Q: How does a binder grip a site where greasy side chains, polar groups and charges lie side by side, when every polar group it covers must give up water? The target is a DUF192 domain-containing protein from Gilvibacter, and the binder is a nanobody.

Target sequence: MRRIIYCGFTLALLLSSCKDTSDANKSVTTTEISFTKEGDLTIVKPDSIGSIQIDIEVADNDYERQTGLMYRNSMEEKQGMLFIMDEERQQAFYMKNTRFPLDIIYVGSDQKVVSIQKNAQPLNTSSLPSGAPAKYVLELNGGLTDKWNIKPGDSLSWQIQ

Starting nanobody: DVQLVESGGGSVQAGGSLRLSCAASGRTSSLFEMAWFRQAPGKEREFVVAIKLDDGITSYADSVKGRFTISVDNAKDTVYLQMNSLKPEDTAVYYCAAAEETYGRIFSYKYWGLGTQVTVSS

Predicted complex (target, then binder):
Amino acid sequence: MRRIIYCGFTLALLLSSCKDTSDANKSVTTTEISFTKEGDLTIVKPDSIGSIQIDIEVADNDYERQTGLMYRNSMEEKQGMLFIMDEERQQAFYMKNTRFPLDIIYVGSDQKVVSIQKNAQPLNTSSLPSGAPAKYVLELNGGLTDKWNIKPGDSLSWQIQ
Amino acid sequence: DVQLVESGGGSVQAGGSLRLSCAASGRTSSLFEMAWFRQAPGKEREFVVAIKLDDGITSYADSVKGRFTISVDNAKDTVYLQMNSLKPEDTAVYYCAAAEETYGRIFSYKYWGLGTQVTVSS
Repeated sequence: MRRIIYCGFTLALLLSSCKDTSDANKSVTTTEISFTKEGDLTIVKPDSIGSIQIDIEVADNDYERQTGLMYRNSMEEKQGMLFIMDEERQQAFYMKNTRFPLDIIYVGSDQKVVSIQKNAQPLNTSSLPSGAPAKYVLELNGGLTDKWNIKPGDSLSWQIQ
Repeated sequence: DVQLVESGGGSVQAGGSLRLSCAASGRTSSLFEMAWFRQAPGKEREFVVAIKLDDGITSYADSVKGRFTISVDNAKDTVYLQMNSLKPEDTAVYYCAAAEETYGRIFSYKYWGLGTQVTVSS
């Protein structure tokens, strides 16, 4: 027997049962926030060998920066999010409401990598500081900075569509 | 609109202890996290420890784990850094820093004290 009441009056203490939550596989197959490409980003090695090109979303206002990749379930390997901060300062992120591992790349105003917080774990609220002033932040899937050998001193360049 | 004042720095022999204090004043109700950084001569300023003021969650740099302890007295808006088993490499100016509450994923350490010198001799 399914939900008996749908929009009850005060007996809506069964209100949680007005919804068809017990049959979610039919009407609601996905509620995921999808990636929306807003630019291209290239990670440039000093010797130009192994340059990596990715698609980016851009967070450049307070709401977008604070939200970031929260509530998302996944991201493709060649996708990332570029944060453009208002000021070059010591920054700190954490993994509040973030459901998959990230590498967090802190970048100076000269567009060079200054530090990397590797493999930040989902939902972890410990502070992940930049260690040095950062103007930009690039978030990738966890493990990619090792896979792609991204290090302090590497450069970023991007074009926003 | 927030002022941070460090105290408790000084000289001590290796193996010794010091306790630093950081008093926050002004519009402190917006503060979410307080932290200690340190800077040795000729080096970049580095993270030491942070504490979230709402739930007390702490984060320590690996170099100080087990030797340093951060605590907070919210009634005074003061954080303390107990530094035990001090080593010469702990010699630095220690800076208190604070970040304001945000609704999302980001802090910026917006407020900084002027620092207090810690010197550890062999």

A: It has to match each patch in both shape and chemistry. The structures and outcomes here are computed, not measured, so real binding may differ. Residues are numbered sequentially along each chain, without an antibody numbering scheme.

Q: Where does the starting design sit?

A: Its CDR3 loop runs along the target's Q90 to Y94, pairing backbone with backbone. CDR1 and CDR2 reach the target's loop around T125 and S127, while the binder's framework residues F37, F47 and W112 rest against the target's Q90 and P129. Each candidate is compared with the parent sequence, meaning the best design up to that point.

Q: Is there any binding penalty from R105->G, in CDR3?

A: None; the prediction is a bonus. The arginine has a salt bridge to the target's E139, leans on M70 and hydrogen bonds with Q66, Y94 and T98. Glycine keeps only the backbone pairing with Y94. The pose shifts, and some CDR3 contacts with the target's R65 and Q66 go, but the binder's I57, T102 and Y103 now meet the target's T125, M85 and D60, respectively. Perhaps a small, flexible residue lets the loop settle better. The change enters the parent sequence.

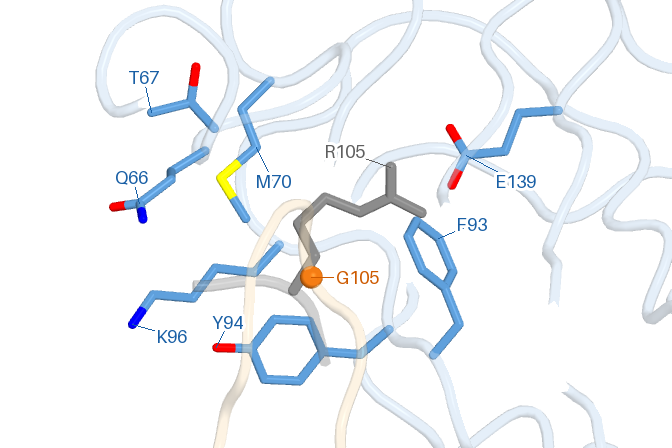
R105->G near the target's Q66, M70, Y94 and E139, with the old side chain gray, the new one orange and target residues blue. Only one of the repeated predictions is pictured each time, with dashes for its possible hydrogen bonds; a bond that most other predictions lack is treated as absent in the text.

Q: Summarise the binding consequence of F107->D, also in CDR3.

A: Greatly reduced binding is predicted. The phenylalanine lies against the target's A92, F93 and Y94, and its backbone pairs with A92. With aspartate, the binder cannot be placed reliably. A charge probably sheds water at too high a cost on this largely nonpolar surface.

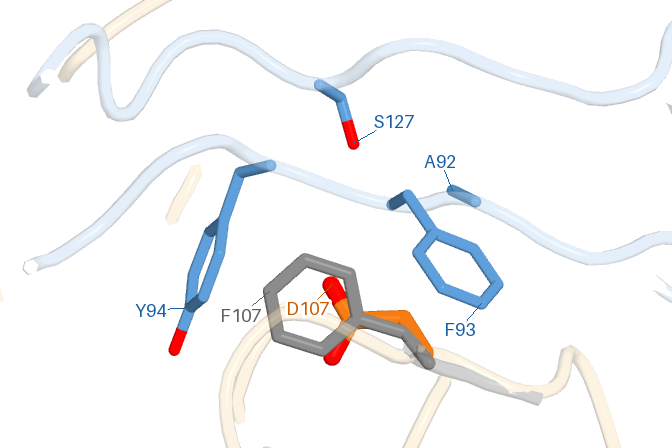
F107->D beside the target's A92, F93 and Y94.

Q: Would Y109->S, further along CDR3, leave the binder binding any differently from the parent sequence?

A: Yes, far more weakly, by prediction. The tyrosine covers the target's Q90, Q91 and A92 while pairing its backbone with Q90. The serine candidate has no dependable pose. Serine could offer the same backbone bond, so the missing ring is the likely problem.

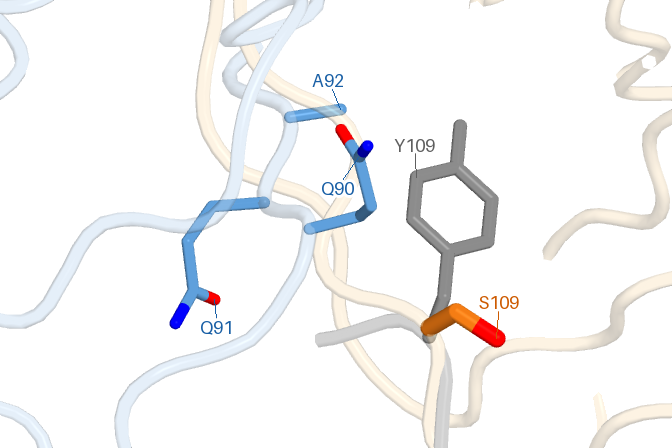
Y109->S laid onto the parent sequence's pose, by the target's Q90, Q91 and A92.

Q: Would F107->W with Y109->E be preferred over the parent sequence for engaging the target?

A: No, the parent sequence is expected to bind much better. Both original rings lie along the target's Q90 to Y94 stretch, and no trustworthy arrangement emerges once they are replaced. Tryptophan may be too bulky, and glutamate swaps a broad ring for a charge, but their effects cannot be separated.

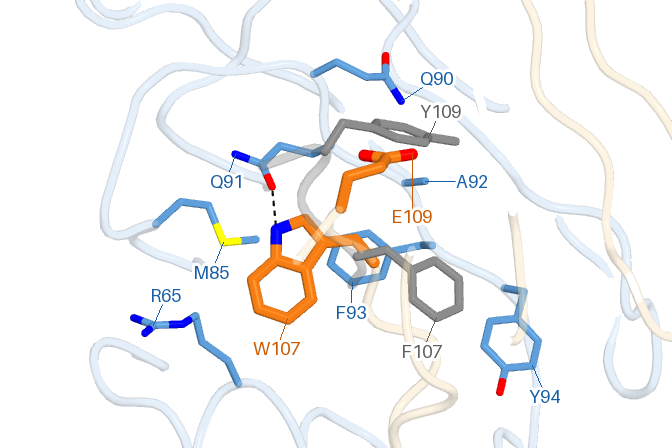
F107->W and Y109->E along the target's Q90 to Y94.

Q: Is the interaction likely to be reinforced by F32->I in CDR1 with I106->K in CDR3?

A: No, it is predicted to be badly undermined. The binder's F32 touches the target's Y94, which isoleucine does not consistently reach. The binder's I106 sits among the target's F83, M85, F93 and V137. Lysine keeps those neighbours and adds a salt bridge to E139, while the binder's K52 loses its hydrogen bond to T125 and its F107 leaves F93. The salt bridge may not repay putting a charge in a greasy pocket, though neither change is isolated.

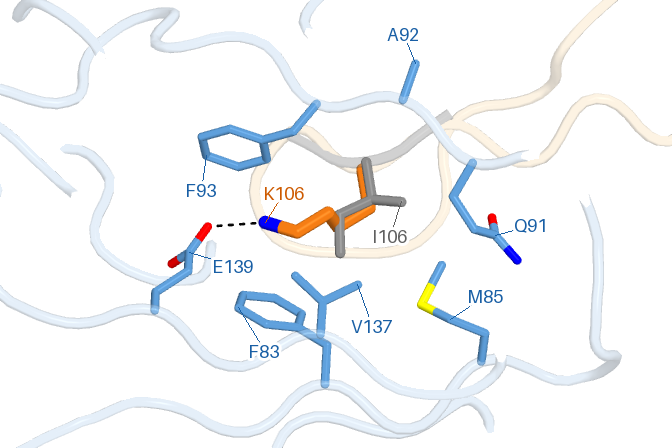
I106->K among the target's F83, M85, F93, V137 and E139.

Q: Any binding penalty from K110->R, in CDR3?

A: None is predicted, and no bonus either. The lysine rests against the target's R89. Arginine does too, and gains a salt bridge to D86, but its positive charge also sits close to that of R89. Attraction and repulsion may roughly cancel, and lysine stays.

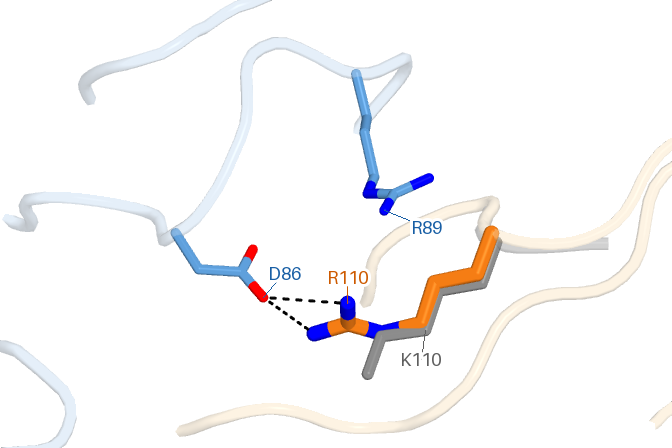
K110->R next to the target's D86 and R89.

Q: What is the binding consequence of G104->D with I106->D, both in CDR3?

A: Sharply reduced binding, according to the prediction. The binder's G104 pairs its backbone with the target's Q66, and I106 fills the nonpolar pocket. With both aspartates, the pose is too uncertain to read. Burying a carboxylate beside the target's F83 and F93 is plausibly costly, and losing glycine may also strain the loop.

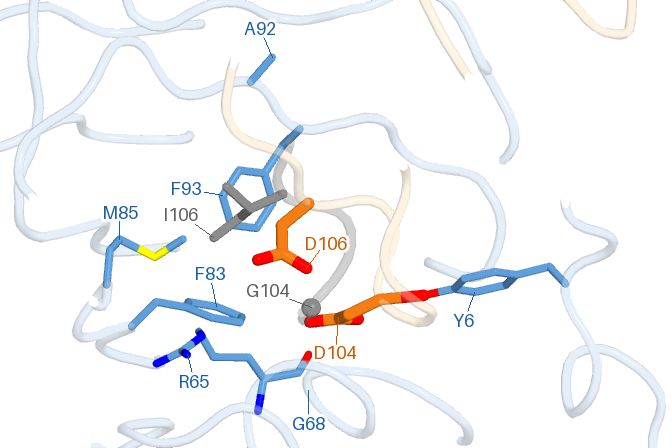
G104->D and I106->D with the target's R65, F83, M85 and F93.

Q: Would F107->L make the binder bind any differently?

A: Yes, more strongly in the prediction. Leucine keeps the backbone pairing with the target's A92 and the side-chain contact with A92 and Y94, but lets go of F93. Elsewhere, the binder's E101 comes against the target's Y94 and K96, and its S59 against S127, while its I106 loses F93 and its Y109 loses A92. This position seems to suit a nonpolar side chain, and a smaller one may let the neighbours settle. Leucine joins the parent sequence.

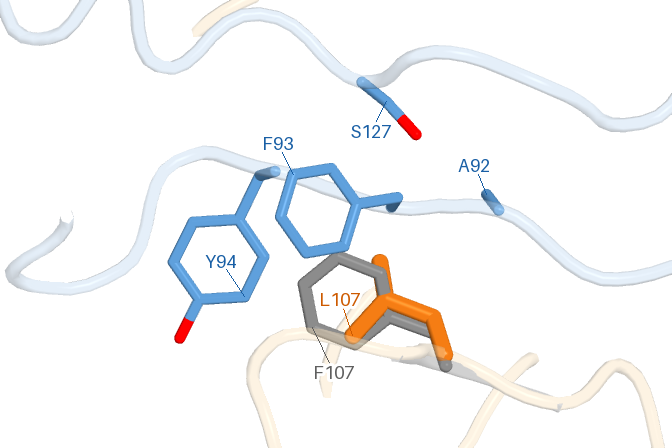
F107->L by the target's A92, F93, Y94 and S127.

Q: Would F32->M with L107->F be preferred for engaging the target?

A: No, the parent sequence is predicted to bind better. Methionine loses the hold that F32 has on the target's Y94. The restored phenylalanine keeps its backbone bond to A92 but lacks leucine's side-chain contacts, and the binder's E101 leaves Y94 and K96. This fits the earlier preference for leucine, although methionine may contribute.

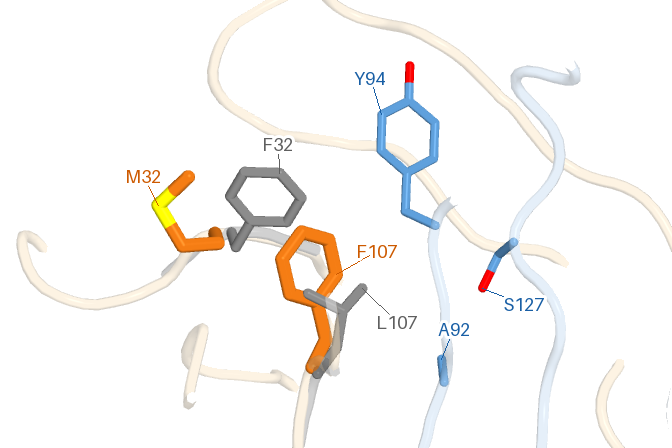
L107->F and F32->M with the target's A92, Y94 and S127.

Q: Is the interaction likely to be reinforced by I57->T in CDR2 with T102->V in CDR3?

A: Yes, the prediction has it reinforced. The binder's I57 lies against the target's T125 and S126, and its T102 against M85; both replacements only graze the target. The gains appear elsewhere: the binder's K52 meets Y94 and hydrogen bonds to S127, and its T58 backbone bonds to S126. A smaller, polar residue at 57 may let CDR2 approach this hydroxyl-rich loop, but neither change can be credited alone. Both are carried forward.

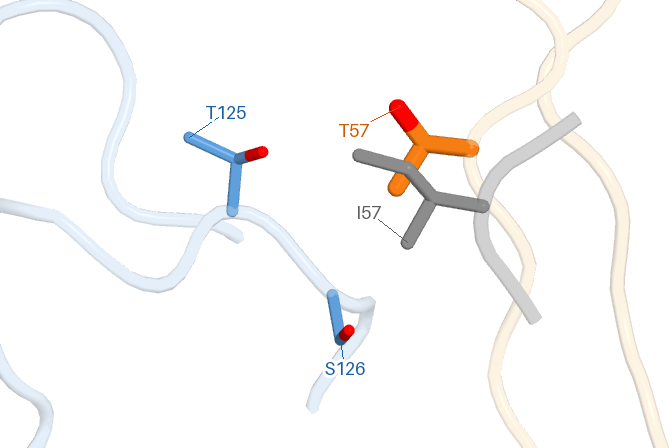
I57->T beside the target's T125 and S126.

Q: Any binding penalty from F32->L with D54->L, the latter in CDR2?

A: No penalty is expected, and no bonus. Leucine at 32 still touches the target's Y94, and position 54 has no lasting target contact as either residue. The binder's V102 gains contact with M85 while its E101 loses some with Y94. Little differs overall, and the parent sequence stands.

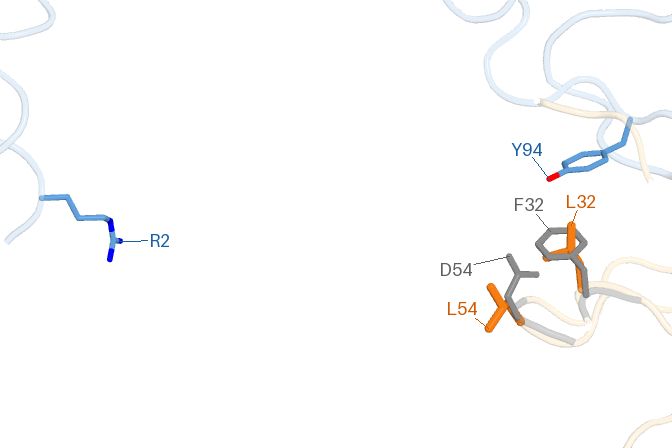
F32->L and D54->L with the target's R2 and Y94.

Q: Summarise the binding consequence of F32->V with S108->D, the latter in CDR3.

A: Predicted binding is essentially unaltered. Valine falls short of the target's Y94. The binder's S108 hydrogen bonds to the target's R89 and Q91. Aspartate keeps the Q91 bond, touches M85 and forms a salt bridge with R89, but lies near the negative D86. Gains and losses may balance, and neither change is kept.

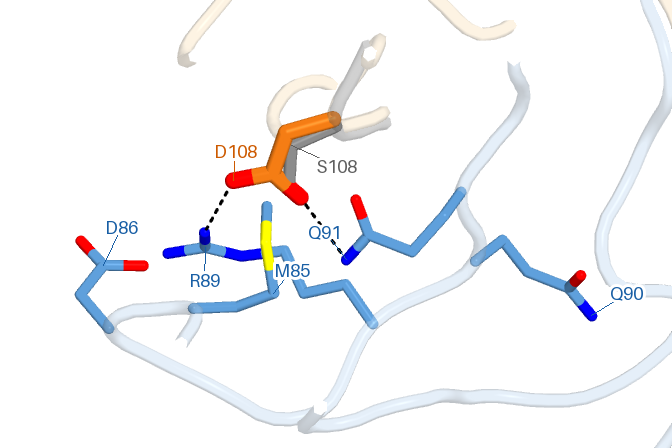
S108->D among the target's M85, D86, R89 and Q91.

Q: Would G105->D with S108->G alter how the binder binds?

A: Yes, it is predicted to bind much more weakly. The parent sequence pairs the backbone of G105 with the target's Y94 and bonds S108 to R89 and Q91; this candidate has no credible pose. A side chain at 105 may crowd the loop, while glycine at 108 removes a hydroxyl and loosens the backbone. Either could be responsible.

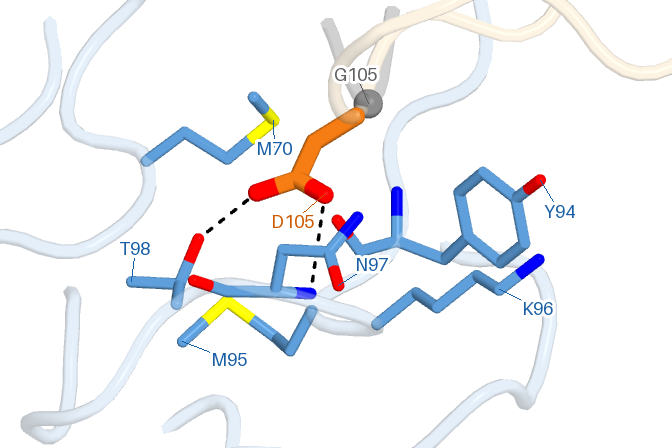
G105->D near the target's M70, Y94, K96 and T98.

Q: Would S108->F with K110->P be preferred over the parent sequence?

A: No, the prediction strongly favors the parent sequence. Both original residues engage the target's R89, and the candidate's placement is unreliable. Phenylalanine cannot replace serine's hydrogen bonds, and proline restricts the backbone right beside the binder's Y109, so either or both may disrupt the pairing.

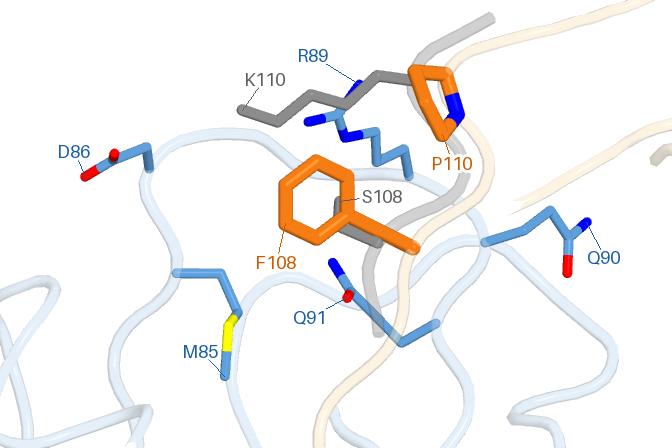
S108->F and K110->P by the target's D86, R89, Q90 and Q91.

Q: Is the interaction likely to be reinforced by I106->F?

A: No, it is predicted to be undermined. Phenylalanine keeps isoleucine's contacts with the target's F83, M85, F93 and V137, and also reaches the target's own Y106. However, the binder's Y103 loses its hydrogen bond to the A59 backbone and its contact with I84. The larger ring may fill the pocket at its neighbour's expense, so isoleucine stays.

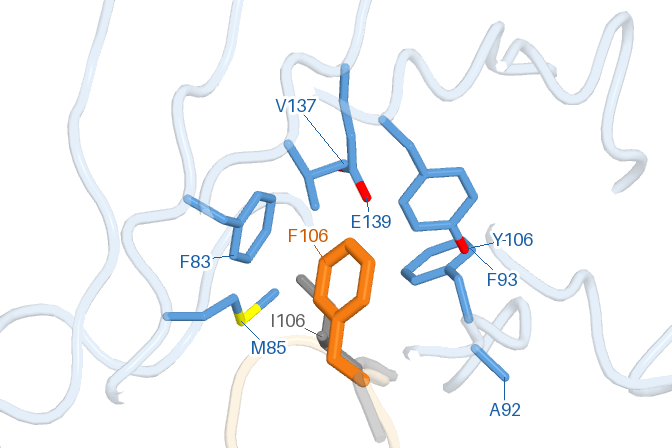
I106->F among the target's F83, M85, F93, Y106 and V137.

Q: Which design comes out best overall?

A: The one carrying I57->T, T102->V, R105->G and F107->L. It is predicted to bind far better than the start, and its interface is modelled with confidence.

Final sequence: DVQLVESGGGSVQAGGSLRLSCAASGRTSSLFEMAWFRQAPGKEREFVVAIKLDDGTTSYADSVKGRFTISVDNAKDTVYLQMNSLKPEDTAVYYCAAAEEVYGGILSYKYWGLGTQVTVSS

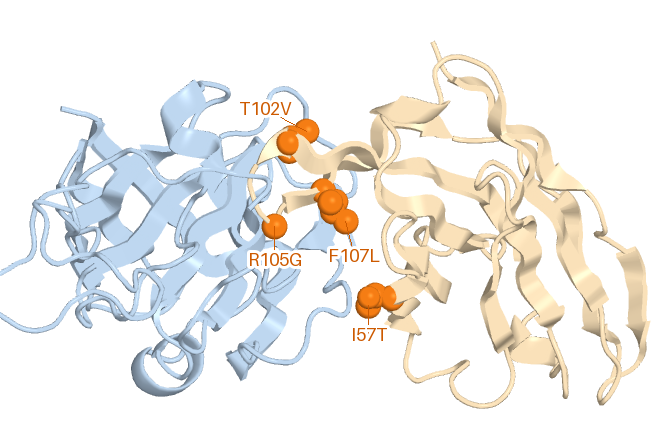
The whole final complex, with the target pale blue, the binder pale orange and the side chains that differ from the start as orange spheres.

Q: What does this target want from a binder?

A: The predictions favor a CDR3 whose backbone pairs with the target's Q66, Y94, A92 and Q90, through the binder's G104, G105, L107 and Y109. They favor glycine over arginine at 105, medium-sized nonpolar side chains at 106 and 107, and a broad ring at 109. A small polar residue at 108 suits the target's R89 and Q91.

Around that core, the final model has the binder's Y103 reaching the target's A59, N61 and I84, and its E101 forming a salt bridge with K96. CDR2 hydrogen bonds to the target's T125 to S127, and framework aromatics cover Q90 and P129. The binder's positions 32 and 54 appear more tolerant.

The predictions disfavor a charge at 107, probably one at 106 too, extra bulk at 106 and shrinking 109 to serine. New salt bridges to the target's neighbouring D86 and R89 bring no clear predicted gain, perhaps because a charge that attracts one repels the other.